Side-chain swaps in a minibinder designed against a DUF4352 protein

The target is a DUF4352 domain-containing protein from Flavobacteriales, and the sequence used may be one domain of it. The site is a strand edge and the loops on either side, with a helix close by. Structures and outcomes are all computed rather than measured, and each change in binding reflects how a structure prediction model rates that variant's interface.

Target sequence: MDYKFGVSIYAAIISTIVFFWRLYEFYLDRRGKLKISNSYITQLPIDSNQKIGNDVTFFVVTIINLSKNKRQIEIPRFKLDTKINGKEYFNFLDFNTTEKFPKALEPGDKFLYKVNSKAIDENFRKTGVSEIKTIIIDTYGKKYYSDWFKL

Starting binder, 77 residues: SKEIKKKLKKFIKKHFPDGILLVGIDEDEKGNSQYTLGSIDKNFEKNKKIIKKEIPGLDLNDYELILEAVQEIKEEQ

Predicted starting complex, target first:
Amino acid sequence: MDYKFGVSIYAAIISTIVFFWRLYEFYLDRRGKLKISNSYITQLPIDSNQKIGNDVTFFVVTIINLSKNKRQIEIPRFKLDTKINGKEYFNFLDFNTTEKFPKALEPGDKFLYKVNSKAIDENFRKTGVSEIKTIIIDTYGKKYYSDWFKL
Amino acid sequence: SKEIKKKLKKFIKKHFPDGILLVGIDEDEKGNSQYTLGSIDKNFEKNKKIIKKEIPGLDLNDYELILEAVQEIKEEQ
Repeated sequence: MDYKFGVSIYAAIISTIVFFWRLYEFYLDRRGKLKISNSYITQLPIDSNQKIGNDVTFFVVTIINLSKNKRQIEIPRFKLDTKINGKEYFNFLDFNTTEKFPKALEPGDKFLYKVNSKAIDENFRKTGVSEIKTIIIDTYGKKYYSDWFKL
Repeated sequence: SKEIKKKLKKFIKKHFPDGILLVGIDEDEKGNSQYTLGSIDKNFEKNKKIIKKEIPGLDLNDYELILEAVQEIKEEQ
């Protein structure tokens, strides 16, 4: 009686540990994780003719899928530190890009979202915005945030 | 409607020649997004008046129509 009871308690404890360990693994496999960073990148043309007149500066959002699962992301959204016309969230629609959204990211994929810095200057900096935060939303509706970036 | 989208494409090409359109986003209490064309920049009120005049009946919250118009403009270029 006591021997069989002790074995049953031990088995229940082990089974409980294994159950929670598998829930933890399932949670990690399902949890989306994106790394989001903002930067300015200046492109220098590398034409052998040296006919390149002007540098082009882009505001670049770098998005890395750190999850173990494929993630589809919607177009990046920006939160402003100051409201413009009562709004603090904005995105850009760019007619000159071939990028399509939602954008699929395999585990470990990096995606660079580029906006010409003139668009940032004209729409944000010149209207009094000093900092922006990038918000990425996946197709499940989960939101991921960058740090504030000083323009 | 197809007619409204045609007028919207004309408006976008005329007023955003640099090829970049900014869209303002409102969130309701449930976290749902409402998108408004031309709701940002220093010319917001001017653009809103022009839209009401040139494209009567355009729902500024119809984001899918706006995306369709932008996609069609991209394909025509």

The binder's first strand lies alongside the target's, with binder Gly19, Leu21, Val23 and Ile25 making backbone hydrogen bonds to target Phe95, Leu93, Asn91 and Tyr89, respectively. Below, Arg77 and all higher-numbered residues belong to the target, and the rest, including Gln77, to the binder. Each variant is made from the parent, the best design so far, and its swaps are carried forward only if it outperforms that parent.

Variant 1 is I20R/L21T/D26K. In the binder's first strand, Ile20 rests against target Phe92 and Ala119, Leu21 covers Leu93 and Phe95, and Asp26 forms a salt bridge with Lys87. The result is a large predicted loss, with no reliable placement of the binder. Polar groups on a hydrophobic surface and a lysine facing Lys87 could each contribute.

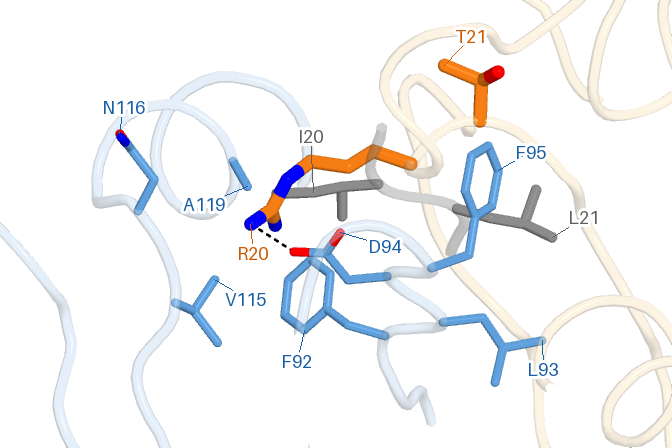
I20R and L21T near target Phe92, Leu93, Phe95 and Ala119, with old side chains gray, new ones orange and target residues blue. Throughout, dashed lines are the polar contacts of just the one model drawn; the text counts only contacts that most of the models share.

Variant 2, I25V/I73A, shortens two side chains. Ile25 lies against target Arg77, Tyr89, Phe90 and Asn91, while Ile73, in the third helix, meets Phe95. It underperforms by a wide margin in silico, and its binding mode is uncertain. Reduced hydrophobic coverage at either spot is a plausible cause.

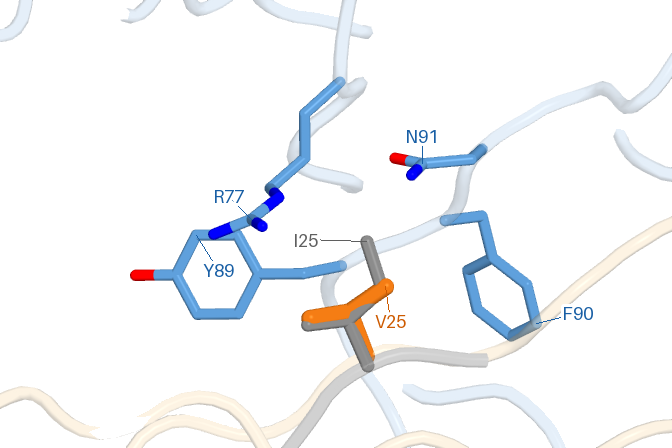
I25V beside target Arg77, Tyr89, Phe90 and Asn91.

In variant 3, L22V/V23M/I25K, all the swaps fall in the first strand. Besides Ile25, they replace Leu22, which sits among target Phe90, Phe92, Asn123 and Phe124, and Val23, which touches Leu93. The combination is expected to hurt greatly. No dependable complex emerges, perhaps because the strand's nonpolar surface is reshaped and a positive charge lands near target Arg77.

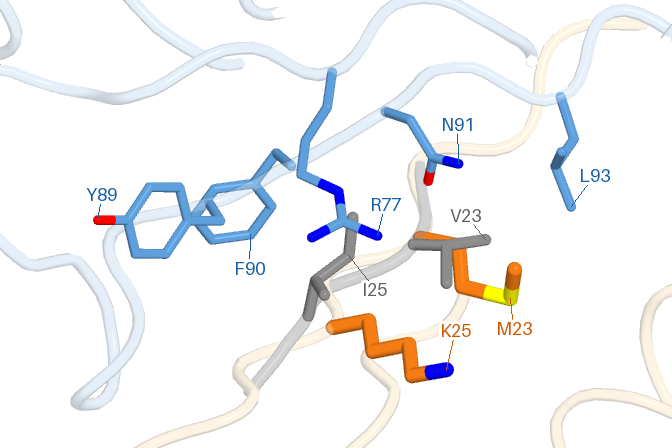
I25K and V23M with target Arg77, Tyr89, Asn91 and Leu93.

Variant 4 is G19K/L21F/F44R. Gly19 and Leu21 pair with the target backbone at Phe95 and Leu93, and Phe44, in the second helix, grazes Asn85. A predicted loss follows, without a trustworthy bound structure. Larger side chains may crowd the region around Phe95.

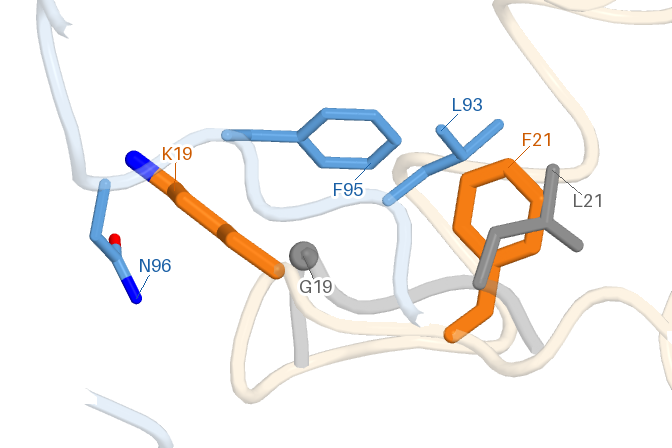
L21F and G19K near target Leu93, Phe95 and Asn96.

Variant 5, L21I/V23I/Q71N, changes both strand residues that touch target Leu93, along with Gln71, which has no lasting target contact. It outperforms the parent in silico and replaces it. Both isoleucines keep their backbone bonds, with Ile21 resting on Phe95 and Ile23 reaching Asn91 as well as Leu93. Binder Glu75 gains a salt bridge to Lys100, though Ser33 leaves Arg77 and Ile40 leaves Phe90. Isoleucine favors strands and remains hydrophobic, which may suit this pairing, but no swap is isolated.

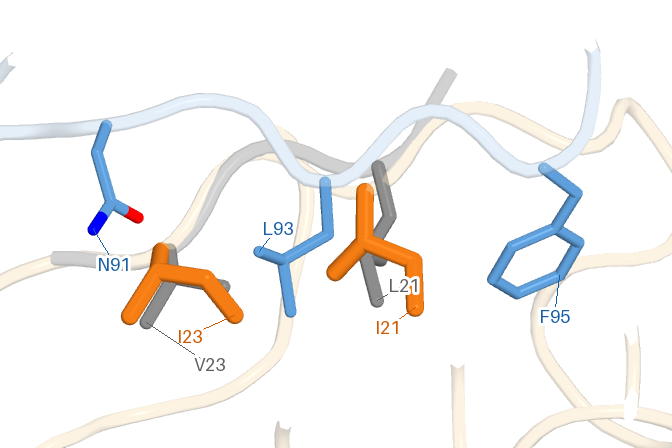
L21I and V23I against target Asn91, Leu93 and Phe95.

Variant 6 is T36D/N43V. Thr36, in the second strand, only brushes target Lys87, and loop residue Asn43 makes no consistent contact. The pair is expected to hurt. Asp36 forms a salt bridge with Lys87 and Val43 skims Asn85, but binder Ile40, Tyr63 and Glu75 lose their links to Asn123, Asn91 and Lys100. Those losses may outweigh the added charge pair.

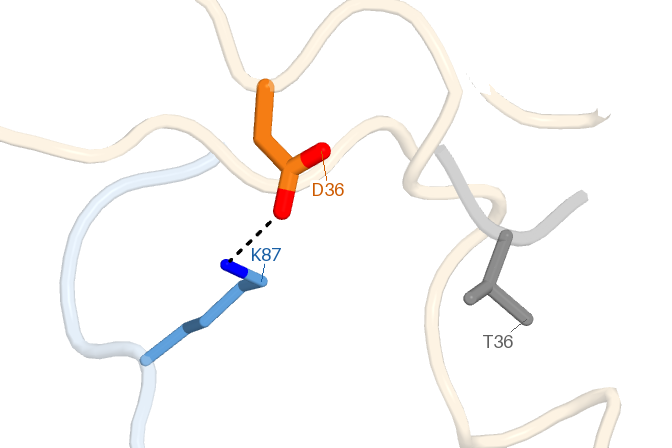
T36D beside target Lys87, with the old binder laid onto the new pose.

In variant 7, I12L/Q34D/K42G, the outgoing Ile12 contacts target Phe95 from the first helix, Gln34 has no regular partner, and Lys42 grazes Asn85. The outcome is a predicted gain, making this the parent. Leu12 eases away from Phe95, Asp34 lightly meets Lys87, and Gly42 approaches the target helix, while binder Phe44 picks up Ile84. The loop may settle differently with glycine, although such faint contacts do not clearly explain the gain.

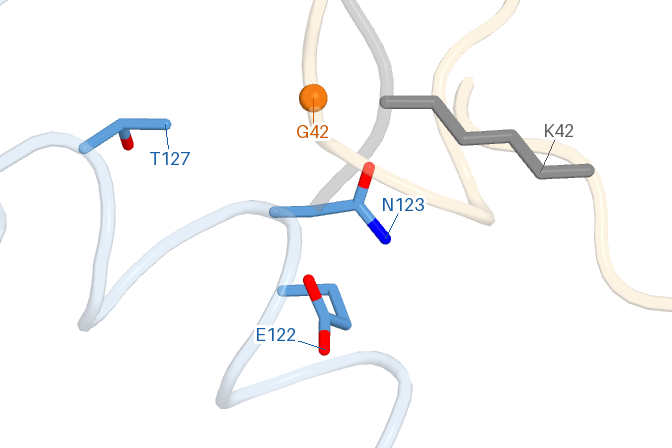
K42G near target Glu122, Asn123 and Thr127, with the old binder laid onto the new pose.

Variant 8, F16H/I23V/D26L, alters Phe16 on target Phe95, Ile23 on Leu93, and Asp26, the partner of Lys87. It underperforms heavily in silico and cannot be placed with confidence. Leucine cannot form the salt bridge, and the other two swaps probably thin the hydrophobic contact.

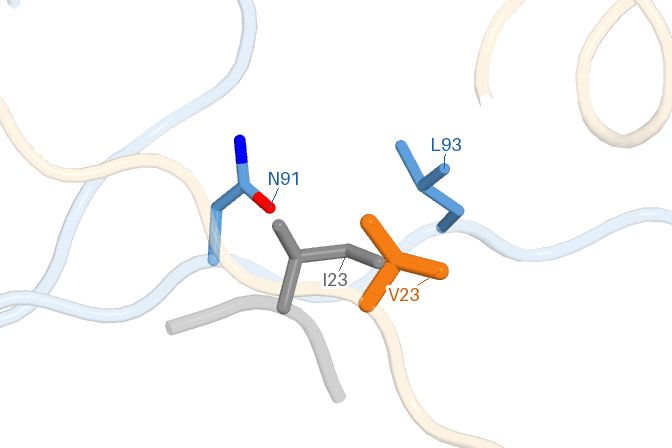
I23V near target Asn91 and Leu93, with the variant laid onto the earlier design's pose.

Variant 9 is F16K/I25E/I73L. Phe16 and Ile73 both touch target Phe95, and Ile25 spans Arg77 and Tyr89 through Asn91. The predicted loss is large. Lys16 and Leu73 still reach Phe95, whereas Glu25 keeps its backbone bond but trades the isoleucine's packing for a salt bridge to Arg77. This suggests that charge pairing is a poor substitute for nonpolar bulk here, though the other swaps may share the blame.

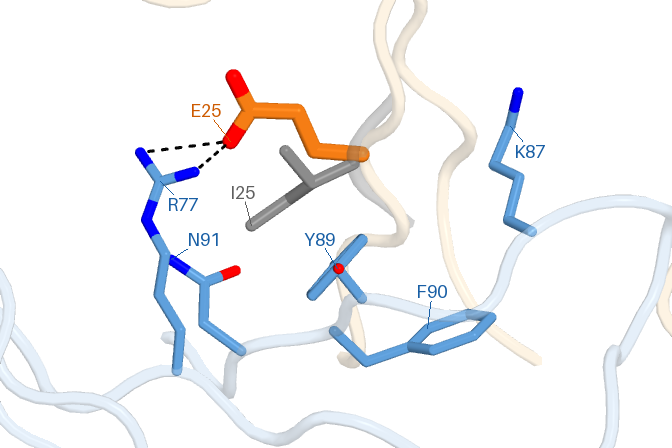
I25E among target Arg77, Tyr89, Phe90 and Asn91.

Variant 10, L12I/I21L/D34Q, restores three starting residues. In the parent, Ile21 lies on target Phe95, while Leu12 and Asp34 just reach Phe95 and Lys87, respectively. The reversion is expected to hurt substantially. Ile12 and Leu21 regain their original packing, but binder Phe16 and Gln77 lose contact with Phe95, and Asp18 comes near the like-charged Glu122. These indirect shifts may matter, yet they hardly account for so large a drop.

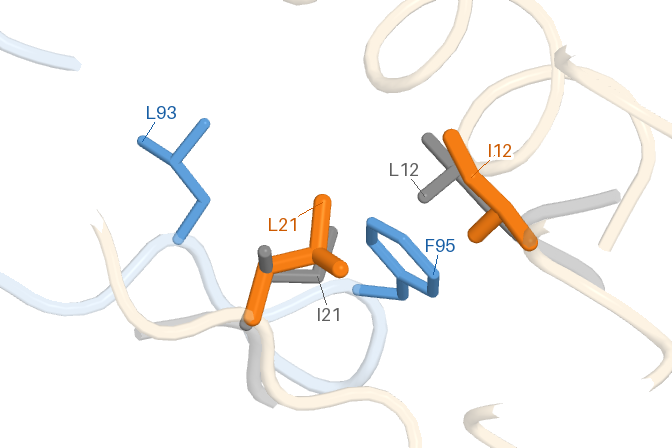
I21L and L12I beside target Leu93 and Phe95.

Variant 11, I40R/G42H/F44E, covers a binder loop and the adjoining second helix. Ile40 and Gly42 only skim the target helix, and Phe44 leans on Ile84, Asn85 and Phe90. This variant outperforms in silico and becomes the parent. Arg40 forms a salt bridge with Glu122, and His42 fits against Ile84 and Thr127 while hydrogen bonding through its backbone to Asn85. Glu44 makes little contact, so the new loop interactions probably compensate for the missing phenylalanine.

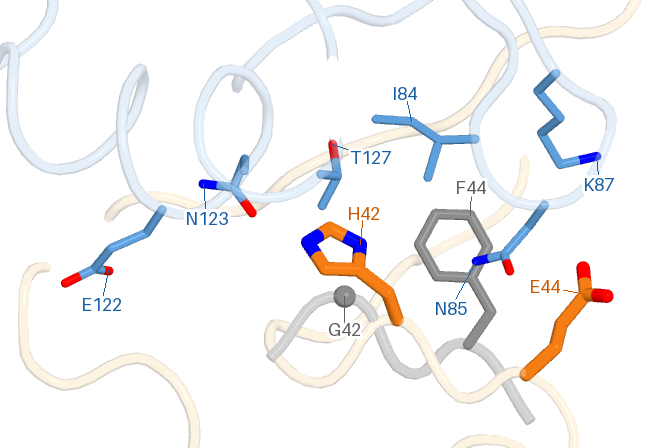
G42H and F44E near target Ile84, Asn85 and Thr127, with the old binder laid onto the new pose.

Variant 12 is G19T/E27A/Y35F. Gly19 bonds to the backbone of target Phe95, Glu27 pairs with Arg77 and Lys143, and Tyr35 hydrogen bonds to Arg77. A large predicted loss results, and the complex is poorly defined. Alanine and phenylalanine lack the groups that engaged this basic patch, and threonine may fit badly in the glycine's place.

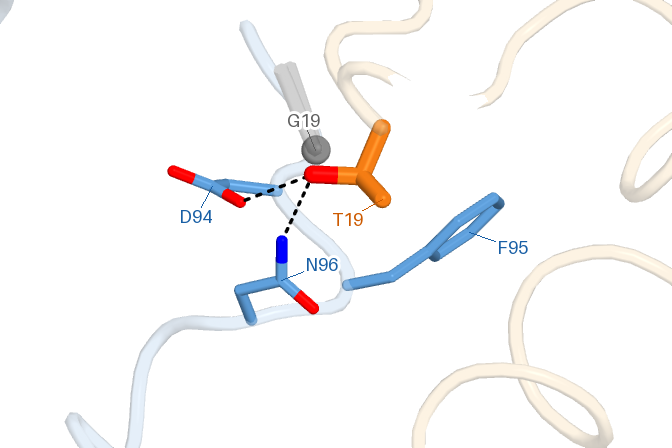
G19T next to target Asp94, Phe95 and Asn96.

In variant 13, I23V/R40E/I73L, the two isoleucines being replaced touch target Leu93 and Phe95, and Arg40 pairs with Glu122. The variant underperforms in silico. Val23 and Leu73 hold the same contacts, but Glu40 puts a negative charge beside Glu122, making repulsion a likely contributor. Binder Ile25 also loses Asn91, and Tyr35 loses Arg77.

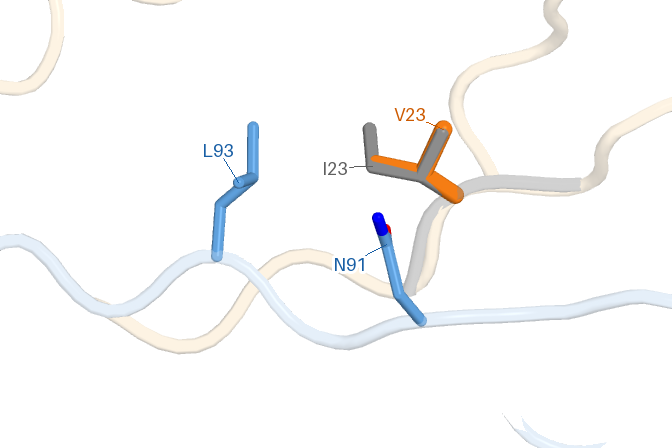
I23V beside target Asn91 and Leu93.

Variant 14, I73L/K74L/Q77E, changes the binder's C-terminal end. Ile73 and Lys74 lie against target Phe95, Lys74 also bonds to the Glu99 backbone, and Gln77 bonds to Asn96 and the Phe95 backbone. These swaps are expected to hurt severely, and no credible binding mode is found. Losing hydrogen bond donors to this target loop may be responsible.

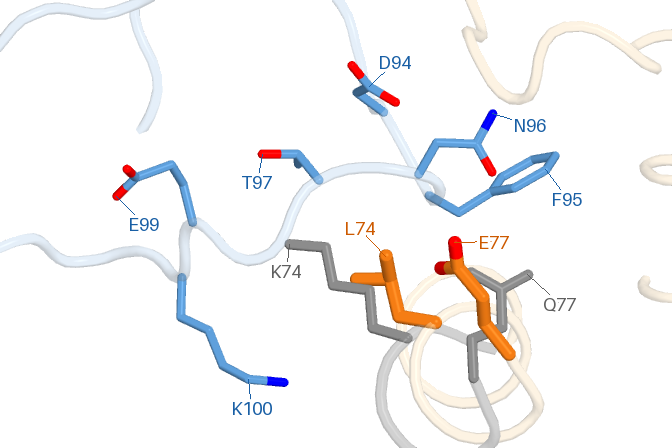
K74L and Q77E near target Phe95, Asn96 and Glu99.

Variant 15 is G19A/D26T/E44L. Gly19 pairs with target Phe95, Asp26 bridges to Lys87, and Glu44 brushes Asn85. It underperforms sharply in silico. Ala19 adds packing against Phe95 and Asn96, but binder Asp18 and Gln77 lose their hydrogen bonds to that loop, suggesting that even a methyl group disturbs it. Thr26 offers Lys87 only a hydrogen bond, another possible cost, and Leu44 has no stable contact.

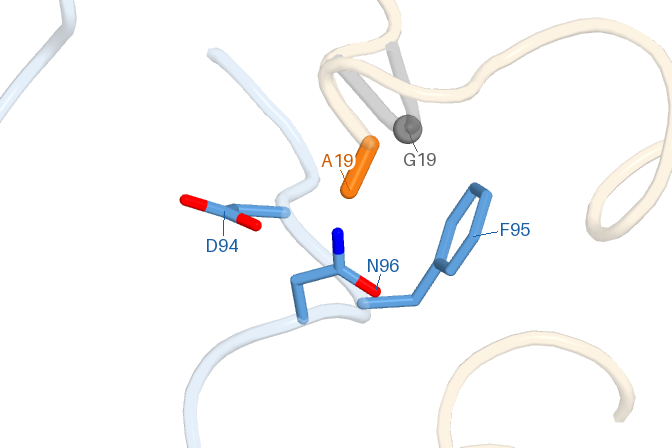
G19A beside target Asp94, Phe95 and Asn96.

Variant 16, L12F/D26E/H42L, replaces Leu12 at the fringe of target Phe95, Asp26 at Lys87, and His42 against Ile84 and Thr127. It gives a predicted loss. Phe12 remains peripheral, Glu26 keeps the salt bridge, and Leu42 holds Ile84 but exchanges Thr127 for Asn123. Binder Tyr35 loses its bond to Arg77. Histidine may suit this partly polar spot better than leucine, though the swaps cannot be separated.

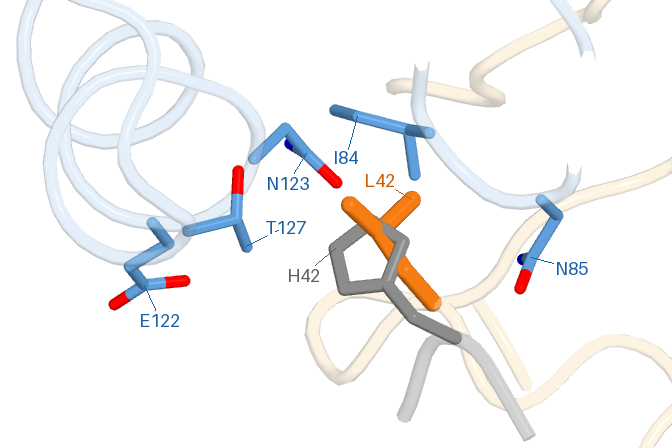
H42L among target Ile84, Asn85, Asn123 and Thr127.

Variant 17 is I21M/L22M/I73M. Ile21 and Ile73 contact target Phe95, and Leu22 sits in the cluster of Phe90, Phe92 and Phe124. The methionines bring a large predicted loss. Met22 and Met73 keep their partners, but Met21 comes off Phe95 and binder Tyr35 off Arg77, even as Leu12 and Phe16 close on Phe95. The contacts explain little, although flexible methionines may cost more to order than branched residues.

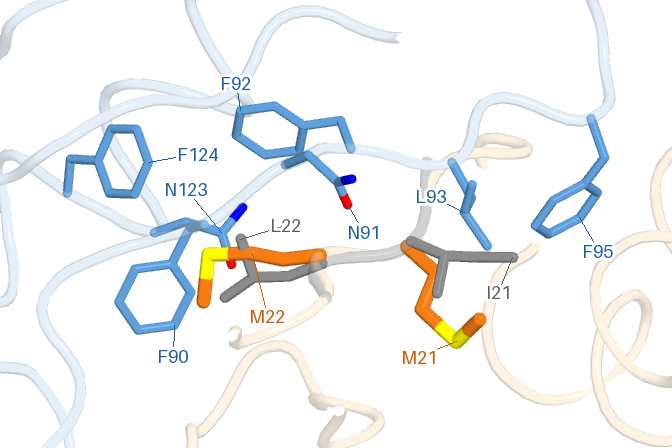
L22M and I21M with target Phe90, Phe92, Leu93, Phe95 and Phe124.

Variant 18, D26E/I73L, changes Asp26, which bridges to target Lys87, and Ile73, which rests on Phe95. The pair is expected to help and is carried forward. Both new residues keep those contacts, while binder Lys13 gains Phe95 and Glu44 adds a salt bridge to Lys87. Small adjustments that preserve the chemistry may let neighbors engage. Each swap also occurs in losing variants, hinting that the accompanying changes drive those losses.

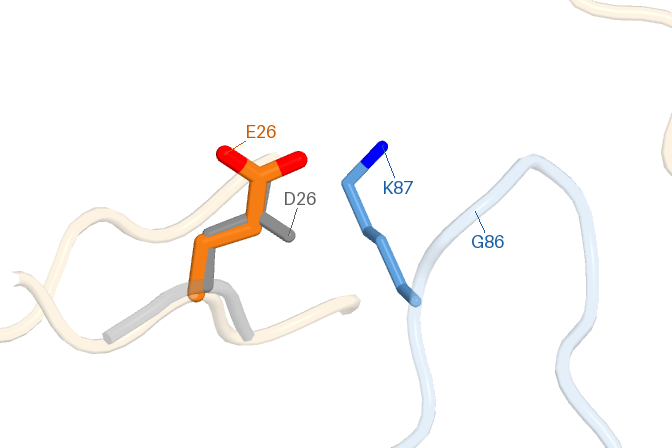
D26E beside target Gly86 and Lys87.

Variant 18 is the best design overall and far outperforms the start in silico. It carries I12L/L21I/V23I/D26E/Q34D/I40R/K42H/F44E/Q71N/I73L.

Final binder: SKEIKKKLKKFLKKHFPDGIILIGIEEDEKGNSDYTLGSRDHNEEKNKKIIKKEIPGLDLNDYELILEAVNELKEEQ

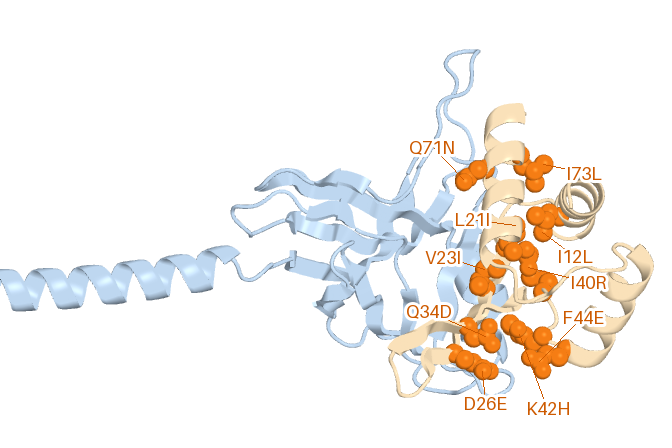
The whole final complex, with the target pale blue, the binder pale orange and side chains that differ from the start as orange spheres.

The predictions favor a binder that pairs a strand with target Tyr89 through Phe95, although every positional preference is inferred from grouped swaps. They favor glycine at binder position 19, followed by branched hydrophobic residues: Ile20 and Leu22 toward target Phe92 and the helix, Ile21 and Ile23 over Leu93 and Phe95, and Ile25 against Arg77 and Tyr89. Binder Leu67, Val70, Leu73 and Lys74 add cover over Leu93 and Phe95 from the third helix.

Around this core, the favored side chains complement the target's charges and polar groups. These are an acid at binder position 26 for Lys87, Glu27 for Arg77 and Lys143, Tyr35 for Arg77, Arg40 for Glu122, His42 against Ile84 and Thr127, and hydrogen bond donors at the C-terminal end. The predictions argue against adding a side chain at position 19, making the strand's hydrophobic residues smaller, charged or more flexible, and facing target Lys87 or Glu122 with a like charge from binder position 26 or 40. A new salt bridge is not expected to help if established packing or hydrogen bonds are given up for it.